The starting design was a nanobody against the thioredoxin domain of human thioredoxin domain-containing protein 11. Its CDR1, CDR2 and nearby framework lay across a target helix, while CDR3 reached over an adjacent strand and loops.

Target: IPAKPPVSFFSLRSPVLDLFQGQLDYAEYVRRDSEVVLLFFYAPWCGQSIAARAEIEQAASRLSDQVLFVAINCWWNQGKCRKQKHFFYFPVIYLYHRSFGPIEYKGPMSAVYIEKFVRRVMK

Starting binder: QVQLQESGGGLVQAGGSLRLSCTTSGFTSGIFDMSWFRQAPGEEREFVGAIFQKSGSTYYADSVKGRFTISRDNAKNTFYLQMNSLKTEDTAVYYCAALVIYRRGGRIVGHEWYWGQGTQVTVSS

Predicted starting complex, target first:
């Protein structure tokens, strides 16, 4: 029996670009061509990822003119992200800036704090 | 309404070349990039390369870098993947894809992936 393909975690109306098949190499291509990208690594079953979904979406709606928000399913066994990253917890959030290296966000999973973090990094 | 159609696949000997075409129709605006992906039997769909609409920059997966080239002809609404020095591991169904990002006042209000039906490339030894 063929494995069921994963479904999207964010809707098509979301400002978050959802790579729900774990297309890690595409995510890295987008990151290298964009000035500022927030990567949100999730597992669709994870309660903390599910709770963060609305907060990430809210932050993205306020920041998407300056920051590209990209979510990636890192649990689907056939996806590149699952095969290559081996995260032990979810969600994982990185902010990538062209001028300086990536920074992991470890603060509260709240749109307000995520927005403050992003704006602080962007100066 | 929006459509992508691949063509140009086929059987080729290792070391040979092949050019794939992707003809687009129905796009109004908002294309972020055009990409090529491939999928071998039992494997995930793998990114091959892309061209960003805004910058015109091209990017390639490490496995094809230096051998594959993406180009476009806007007059023909066609994107190309020139594949040189083909290897048996390049055997796959190749898909053309477009990512469209919808904006209002500079802010993203949505996005959509459009995929072609795929074209088979088989590289024999």
């Amino acid at each position: 029996i063929p494995a069921k393909p994963p479904v999207s975690f964010f809707s098509l109306r979301s400002p978050v670009l959802d790579l729900f098949q774990g297309q890690l190499d595409y995510a890295e291509y987008v990151r290298r061509d964009s000035e500022v990208v927030l990567l949100f690594f999730y597992a669709p079953w994870c309660g903390q990822s599910i709770a963060a979904r609305a907060e990430i979406e809210q932050a993205a709606s306020r920041l998407s003119d300056q920051v590209l928000f990209v979510a990636i399913n890192c649990w689907w066994n056939q996806g590149k992200c699952r095969k290559q990253k081996h995260f032990f917890y979810f969600p994982v959030i990185y902010l990538y800036h062209r001028s300086f290296g990536p920074i992991e966000y470890k603060g509260p999973m709240s749109a307000v704090y995520i927005e403050k973090f992003v704006r602080r990094v962007m100066k | 309404q929006v459509q992508l159609q691949e063509s140009g696949g086929g059987l080729v000997q290792a070391g040979g070349s092949l050019r794939l075409s992707c003809t687009t129709s129905g796009f109004t605006s908002g294309i972020f990039d055009m990409s090529w992906f491939r999928q071998a039997p039992g494997e995930e769909r793998e990114f091959v390369g892309a061209i960003f609409q805004k910058s015109g920059s091209t990017y390639y997966a490490d496995s094809v870098k230096g051998r594959f080239t993406i180009s476009r002809d806007n007059a023909k609404n066609t994107f190309y993947l020139q594949m040189n020095s083909l290897k048996t591991e390049d055997t796959a169904v190749y898909y053309c894809a477009a990512l469209v990002i919808y904006r209002r006042g500079g802010r993203i209000v949505g996005h959509e992936w459009y995929w072609g039906q795929g074209t088979q490339v088989t590289v024999s030894s």

Numbering is sequential along each chain and follows no antibody scheme. Binder F32, D33, F47, F52, Y59 and W113 gathered around the helix bearing target Y26, Y29, V30 and D33. Binder L99 and H111 rested on target L17, and binder I108 met target P15 and S64.

All structures and binding effects here were computed, and none was measured in an experiment. Each step edited the template, meaning the best design up to that point.

## Step 1: D33F

D33F, in CDR1, scored below the template and was dropped. The aspartate had hydrogen-bonded to target Y26 and Y29. Phenylalanine lay against target Y26 and V30 instead, and the binder sat in a different pose. The ring's bulk and its inability to make those bonds may both have mattered.

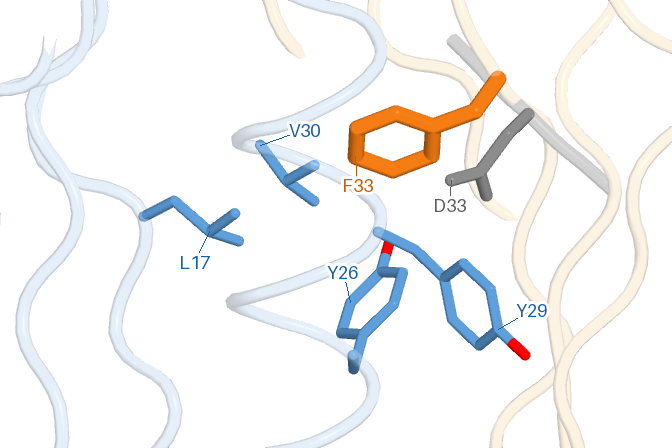
D33F beside target L17, Y26, Y29 and V30, with the old side chain in gray, the new in orange and the target in blue. These views use one predicted model apiece and draw its polar contacts as dashes; only those that persist from model to model count as bonds in the text.

## Step 2: F32Y, D33M, V109L and H111Y

Together, F32Y, D33M, V109L and H111Y scored level with the template and were not kept. Binder Y32 added a hydrogen bond to target S34, M33 made no stable contact, and L109 stayed peripheral. Binder Y111 covered target V16, L17 and L68 but lost the backbone hydrogen bond to target L12. Gains and losses may have cancelled.

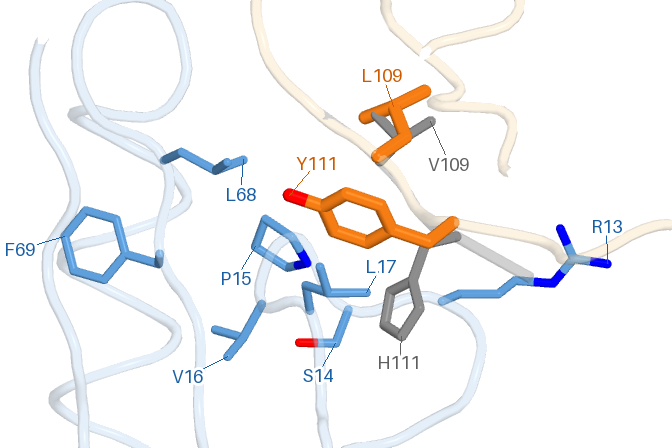
H111Y and V109L near target R13 to L17, L68 and F69.

## Step 3: S57D, I108F, V109L and W113R

The set S57D, I108F, V109L and W113R was predicted to be harmless but no better, so the template stood. The pose changed, carrying binder F108 onto target Y29, V30 and D33, and binder L109 onto target D65 to V67. Binder D57 formed a salt bridge with target K80 but approached the like-charged target D25, and position 113 left target Y26. This said little about any one edit in the original pose.

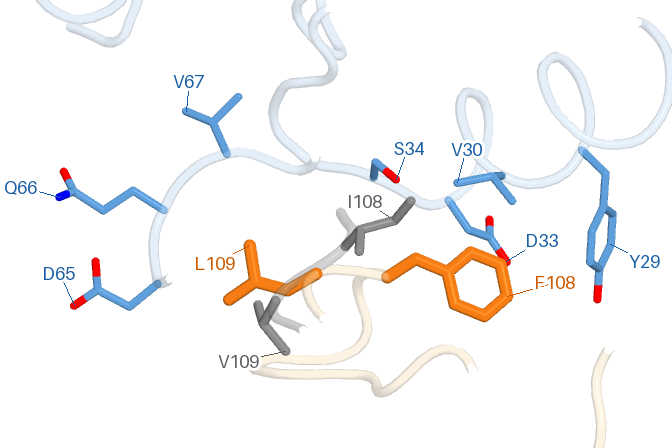
I108F and V109L near target Y29, V30, D33 and D65 to V67, with the old binder overlaid on the new pose.

## Step 4: S57N

S57N, in CDR2, scored above the template and was carried forward. Serine had only grazed target D33, whereas asparagine hydrogen-bonded to it, probably because the longer side chain brought a donor within reach of the carboxylate. The backbone of binder Y60 also gained a hydrogen bond to target Y29, although binder D33 and A50 lost touch with that tyrosine.

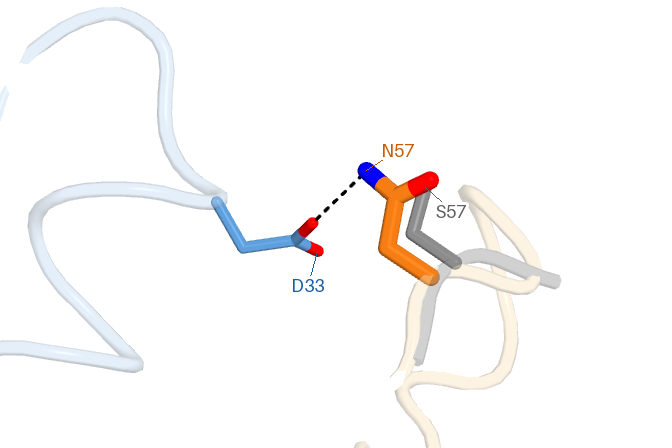
S57N beside target D33.

## Step 5: H111F

H111F, in CDR3, was predicted to be helpful and joined the template. Histidine had leaned on target L17. Phenylalanine extended that contact to target P15, V16 and L68 while preserving the backbone hydrogen bond to target L12. These residues form a nonpolar patch, which likely suited a hydrocarbon ring better than a polar imidazole.

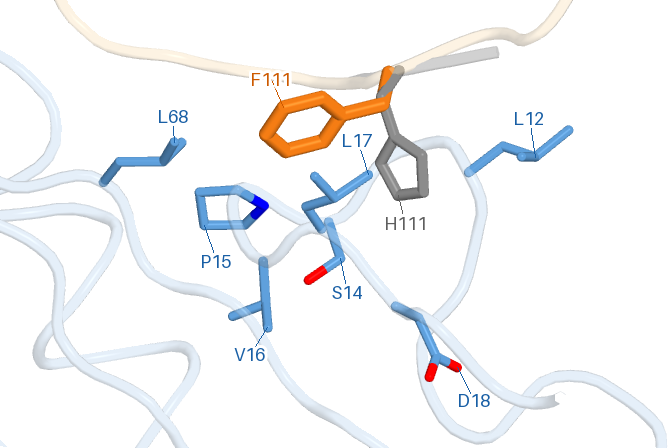
H111F among target L12, P15, V16, L17 and L68.

## Step 6: F111M

F111M was expected neither to help nor to hurt, and phenylalanine stayed. Methionine held target V16 and L17 but gave up P15, L68 and the backbone bond to L12. Elsewhere, binder R103 gained a hydrogen bond to the backbone of target S64. The tie suggested that nonpolar character mattered more here than aromaticity.

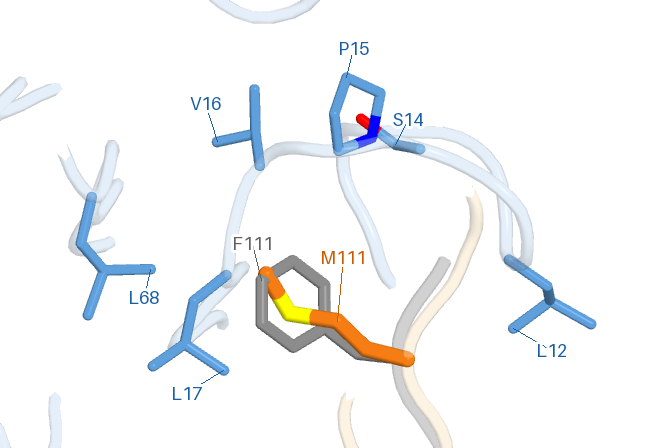
F111M among target L12, P15, V16, L17 and L68.

## Step 7: L99D

L99D, in CDR3, scored far below the template and was discarded. Leucine had sat against target L17. The edited binder could not be placed reliably, so there were no new contacts to read. A likely cause was the cost of stripping water from a carboxylate beside a hydrophobic side chain.

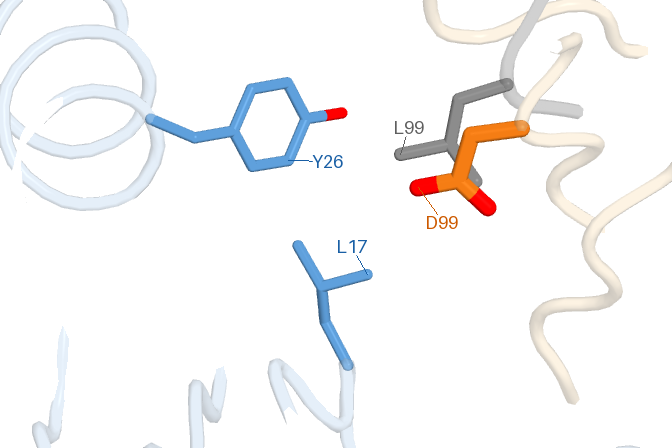
L99D near target L17 and Y26.

## Step 8: Q53R, I101V, V109I and W113F

With Q53R, I101V, V109I and W113F, the design scored slightly above the template, and all four were carried forward. Binder positions 53 and 101 had no lasting contact before or after, and 109 remained at the margin. Binder F113 touched target L19 as well as Y26, while framework F37 gained contact with target Y26 and the binder's F47 backbone bonded to target D25. The smaller ring may have let the surfaces settle together, but no edit was tested alone.

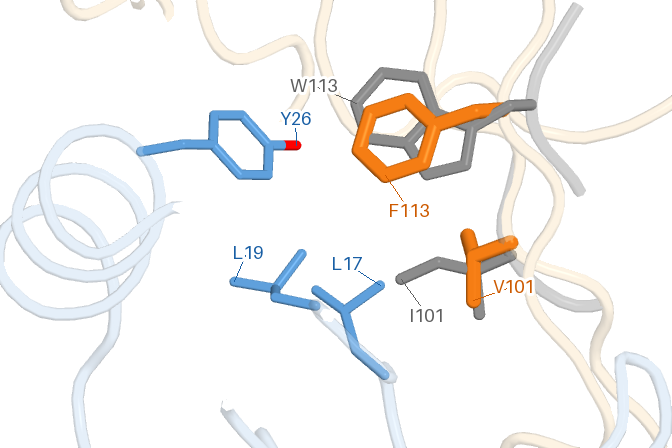
W113F and I101V with target L17, L19 and Y26.

## Step 9: D33S

D33S was predicted to be harmless, without a gain that would change the template. Serine kept the hydrogen bond to target Y26, though it no longer packed against that residue. A small polar group therefore seemed sufficient at binder position 33, with no need for a charge.

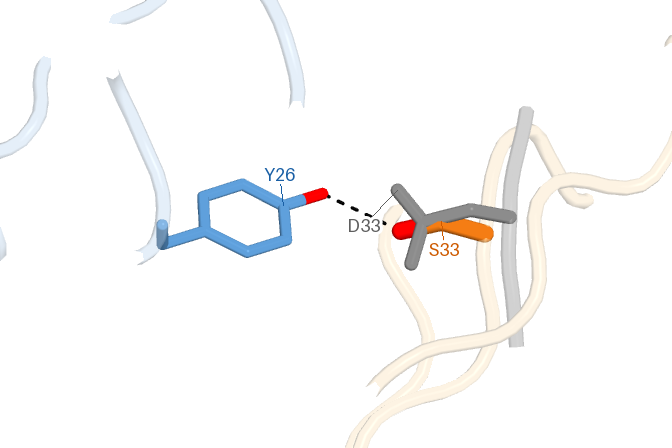
D33S beside target Y26.

## Step 10: G106H

G106H, in CDR3, scored about the same as the template and was left out. Glycine and histidine alike only brushed target S64 and D65. Neighbouring contacts shifted, but the added side chain apparently found little to hold.

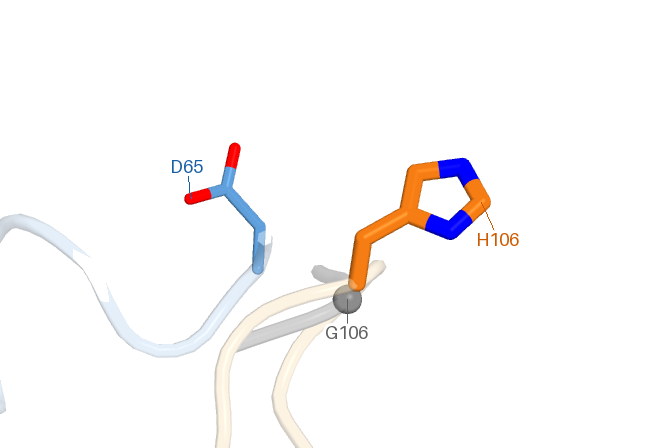
G106H near target D65.

## Step 11: I109L

I109L made no appreciable predicted difference, and isoleucine remained. Both isomers merely skimmed the target loop from L12 to P15, which probably explained why moving a methyl branch mattered so little.

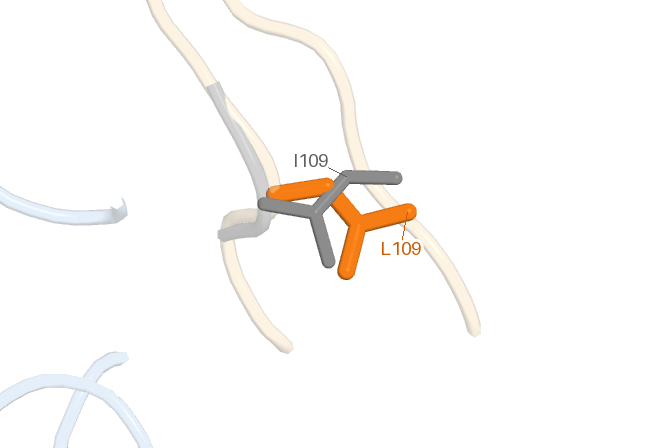
I109L, with no target residue close enough to be drawn.

## Step 12: F52E, N57T, L99W and I109N

Combining F52E, N57T, L99W and I109N was expected to hurt greatly, and the template was retained. No dependable pose emerged. Three edits replaced residues with clear roles: binder F52 had covered target Y29, V30 and D33, binder N57 had bonded to target D33, and binder L99 had met target L17. Charge repulsion at 52 or crowding at 99 was plausible, but the effects could not be separated.

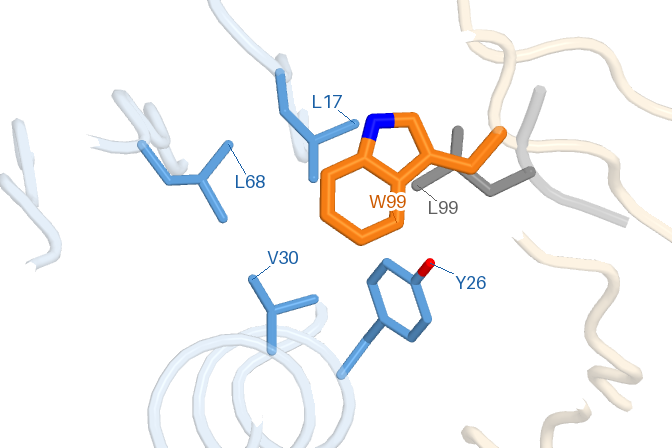
L99W near target L17, Y26, V30 and L68.

## Step 13: F52L

F52L, in CDR2, was predicted to be harmful and was rejected. Leucine still reached target Y29 and D33 but missed V30, which also lost its contact with binder F32. The broad face of phenylalanine seemed to span this helix better than a smaller, branched side chain.

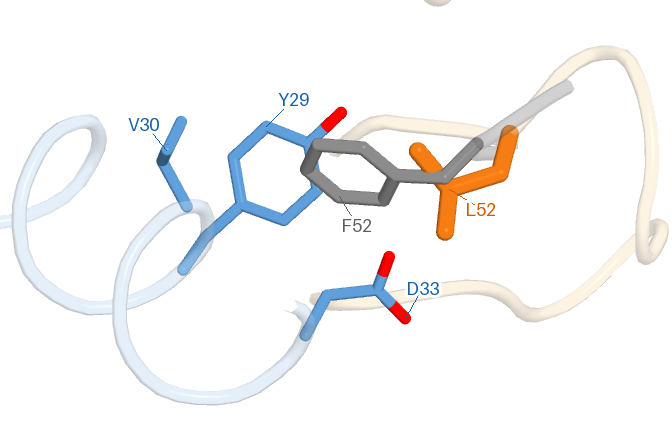
F52L beside target Y29, V30 and D33.

## Step 14: R107T

R107T, in CDR3, scored on a par with the template and was not adopted. Arginine had lain along target R62 and D65, while threonine made only glancing contact with target S61 and S64. Either the arginine contributed little, or gains elsewhere, such as binder F32 meeting target L68, compensated.

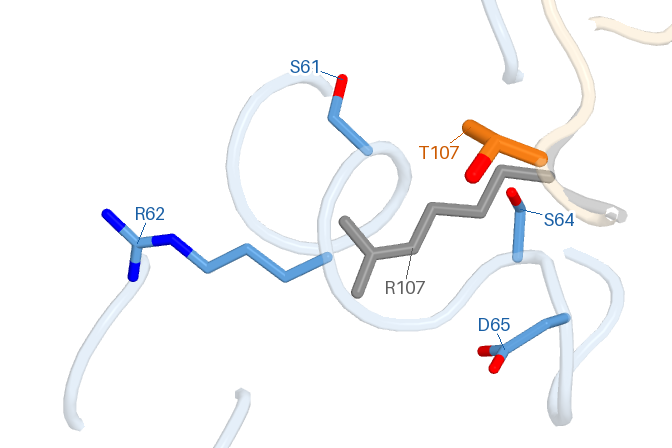
R107T near target S61, R62, S64 and D65.

## Step 15: I108V, I109L, F111R and F113E

The design carrying I108V, I109L, F111R and F113E scored far below the template and was set aside. Its placement was too uncertain to interpret. Binder F111 had occupied the patch around target L17, and binder F113 had touched target L19 and Y26. Putting charges against these largely nonpolar surfaces was the likeliest problem, though neither edit was isolated.

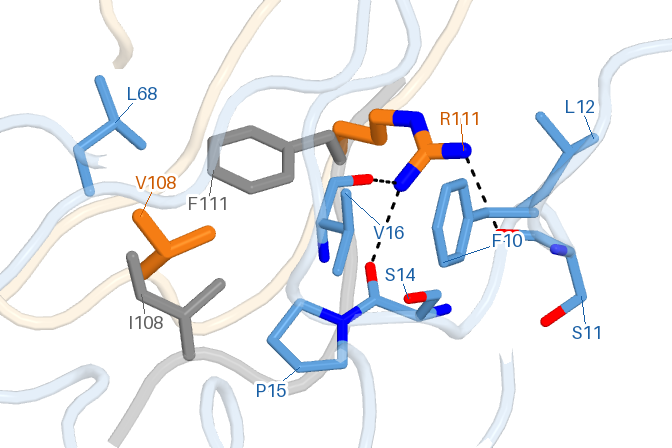
F111R and I108V near target L12, P15, V16 and L68.

## Step 16: D33Q

D33Q was expected to hurt, so aspartate stayed. Glutamine both bonded to and rested on target Y26, as aspartate had, so its own contacts did not explain the result. Its length may have displaced neighbours, since binder F32 lost target V30 and binder F47 lost target D25. Length was not an absolute bar, however, as methionine had been tolerated among the edits of step 2.

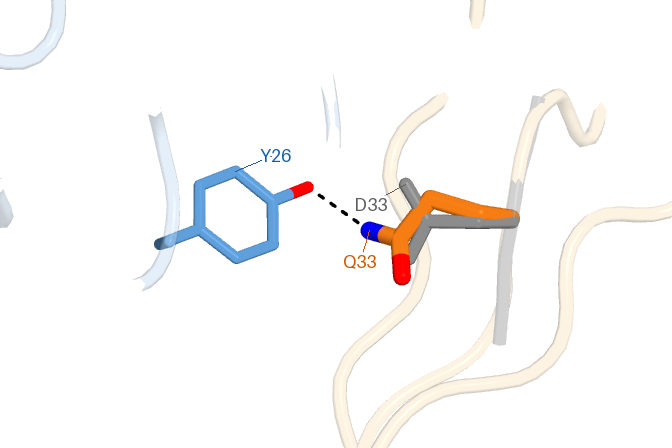
D33Q beside target Y26.

## Step 17: F32L

F32L, in CDR1, scored below the template and was not kept. Phenylalanine had rested on target V30, whereas leucine found no consistent partner, perhaps for lack of reach. The backbone hydrogen bond from binder Y60 to target Y29 also disappeared.

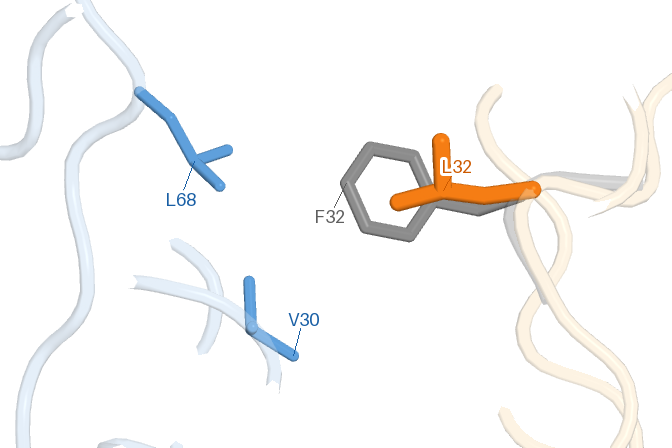
F32L near target V30 and L68.

## The resulting design

The best design carried Q53R, S57N, I101V, V109I, H111F and W113F. It scored far above the start, and its interface was predicted with confidence.

Final binder: QVQLQESGGGLVQAGGSLRLSCTTSGFTSGIFDMSWFRQAPGEEREFVGAIFRKSGNTYYADSVKGRFTISRDNAKNTFYLQMNSLKTEDTAVYYCAALVVYRRGGRIIGFEFYWGQGTQVTVSS

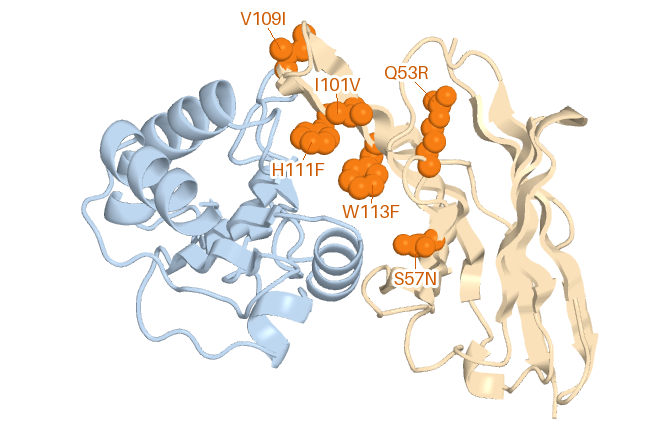
The final complex, with the target in pale blue, the binder in pale orange and the side chains that differ from the start as orange spheres.

The predictions favored a binder that covered two adjoining surfaces. On the target helix, they preferred phenylalanine to leucine at binder positions 32 and 52, and asparagine at 57 as a donor to target D33. A short polar residue, aspartate or serine, suited binder position 33 beside target Y26. Binder F37, F47 and Y59 also lined this helix but were never varied.

On the hydrophobic surface around target L17, they favored leucine at binder position 99 and phenylalanine or methionine at 111, with weaker evidence for phenylalanine at 113. Binder positions 106, 107 and 109 tolerated the single edits tried. The predictions argued against phenylalanine or glutamine at binder position 33, against giving up the rings that met target V30, and most strongly against charge facing the hydrophobic surface, seen most directly with aspartate at 99.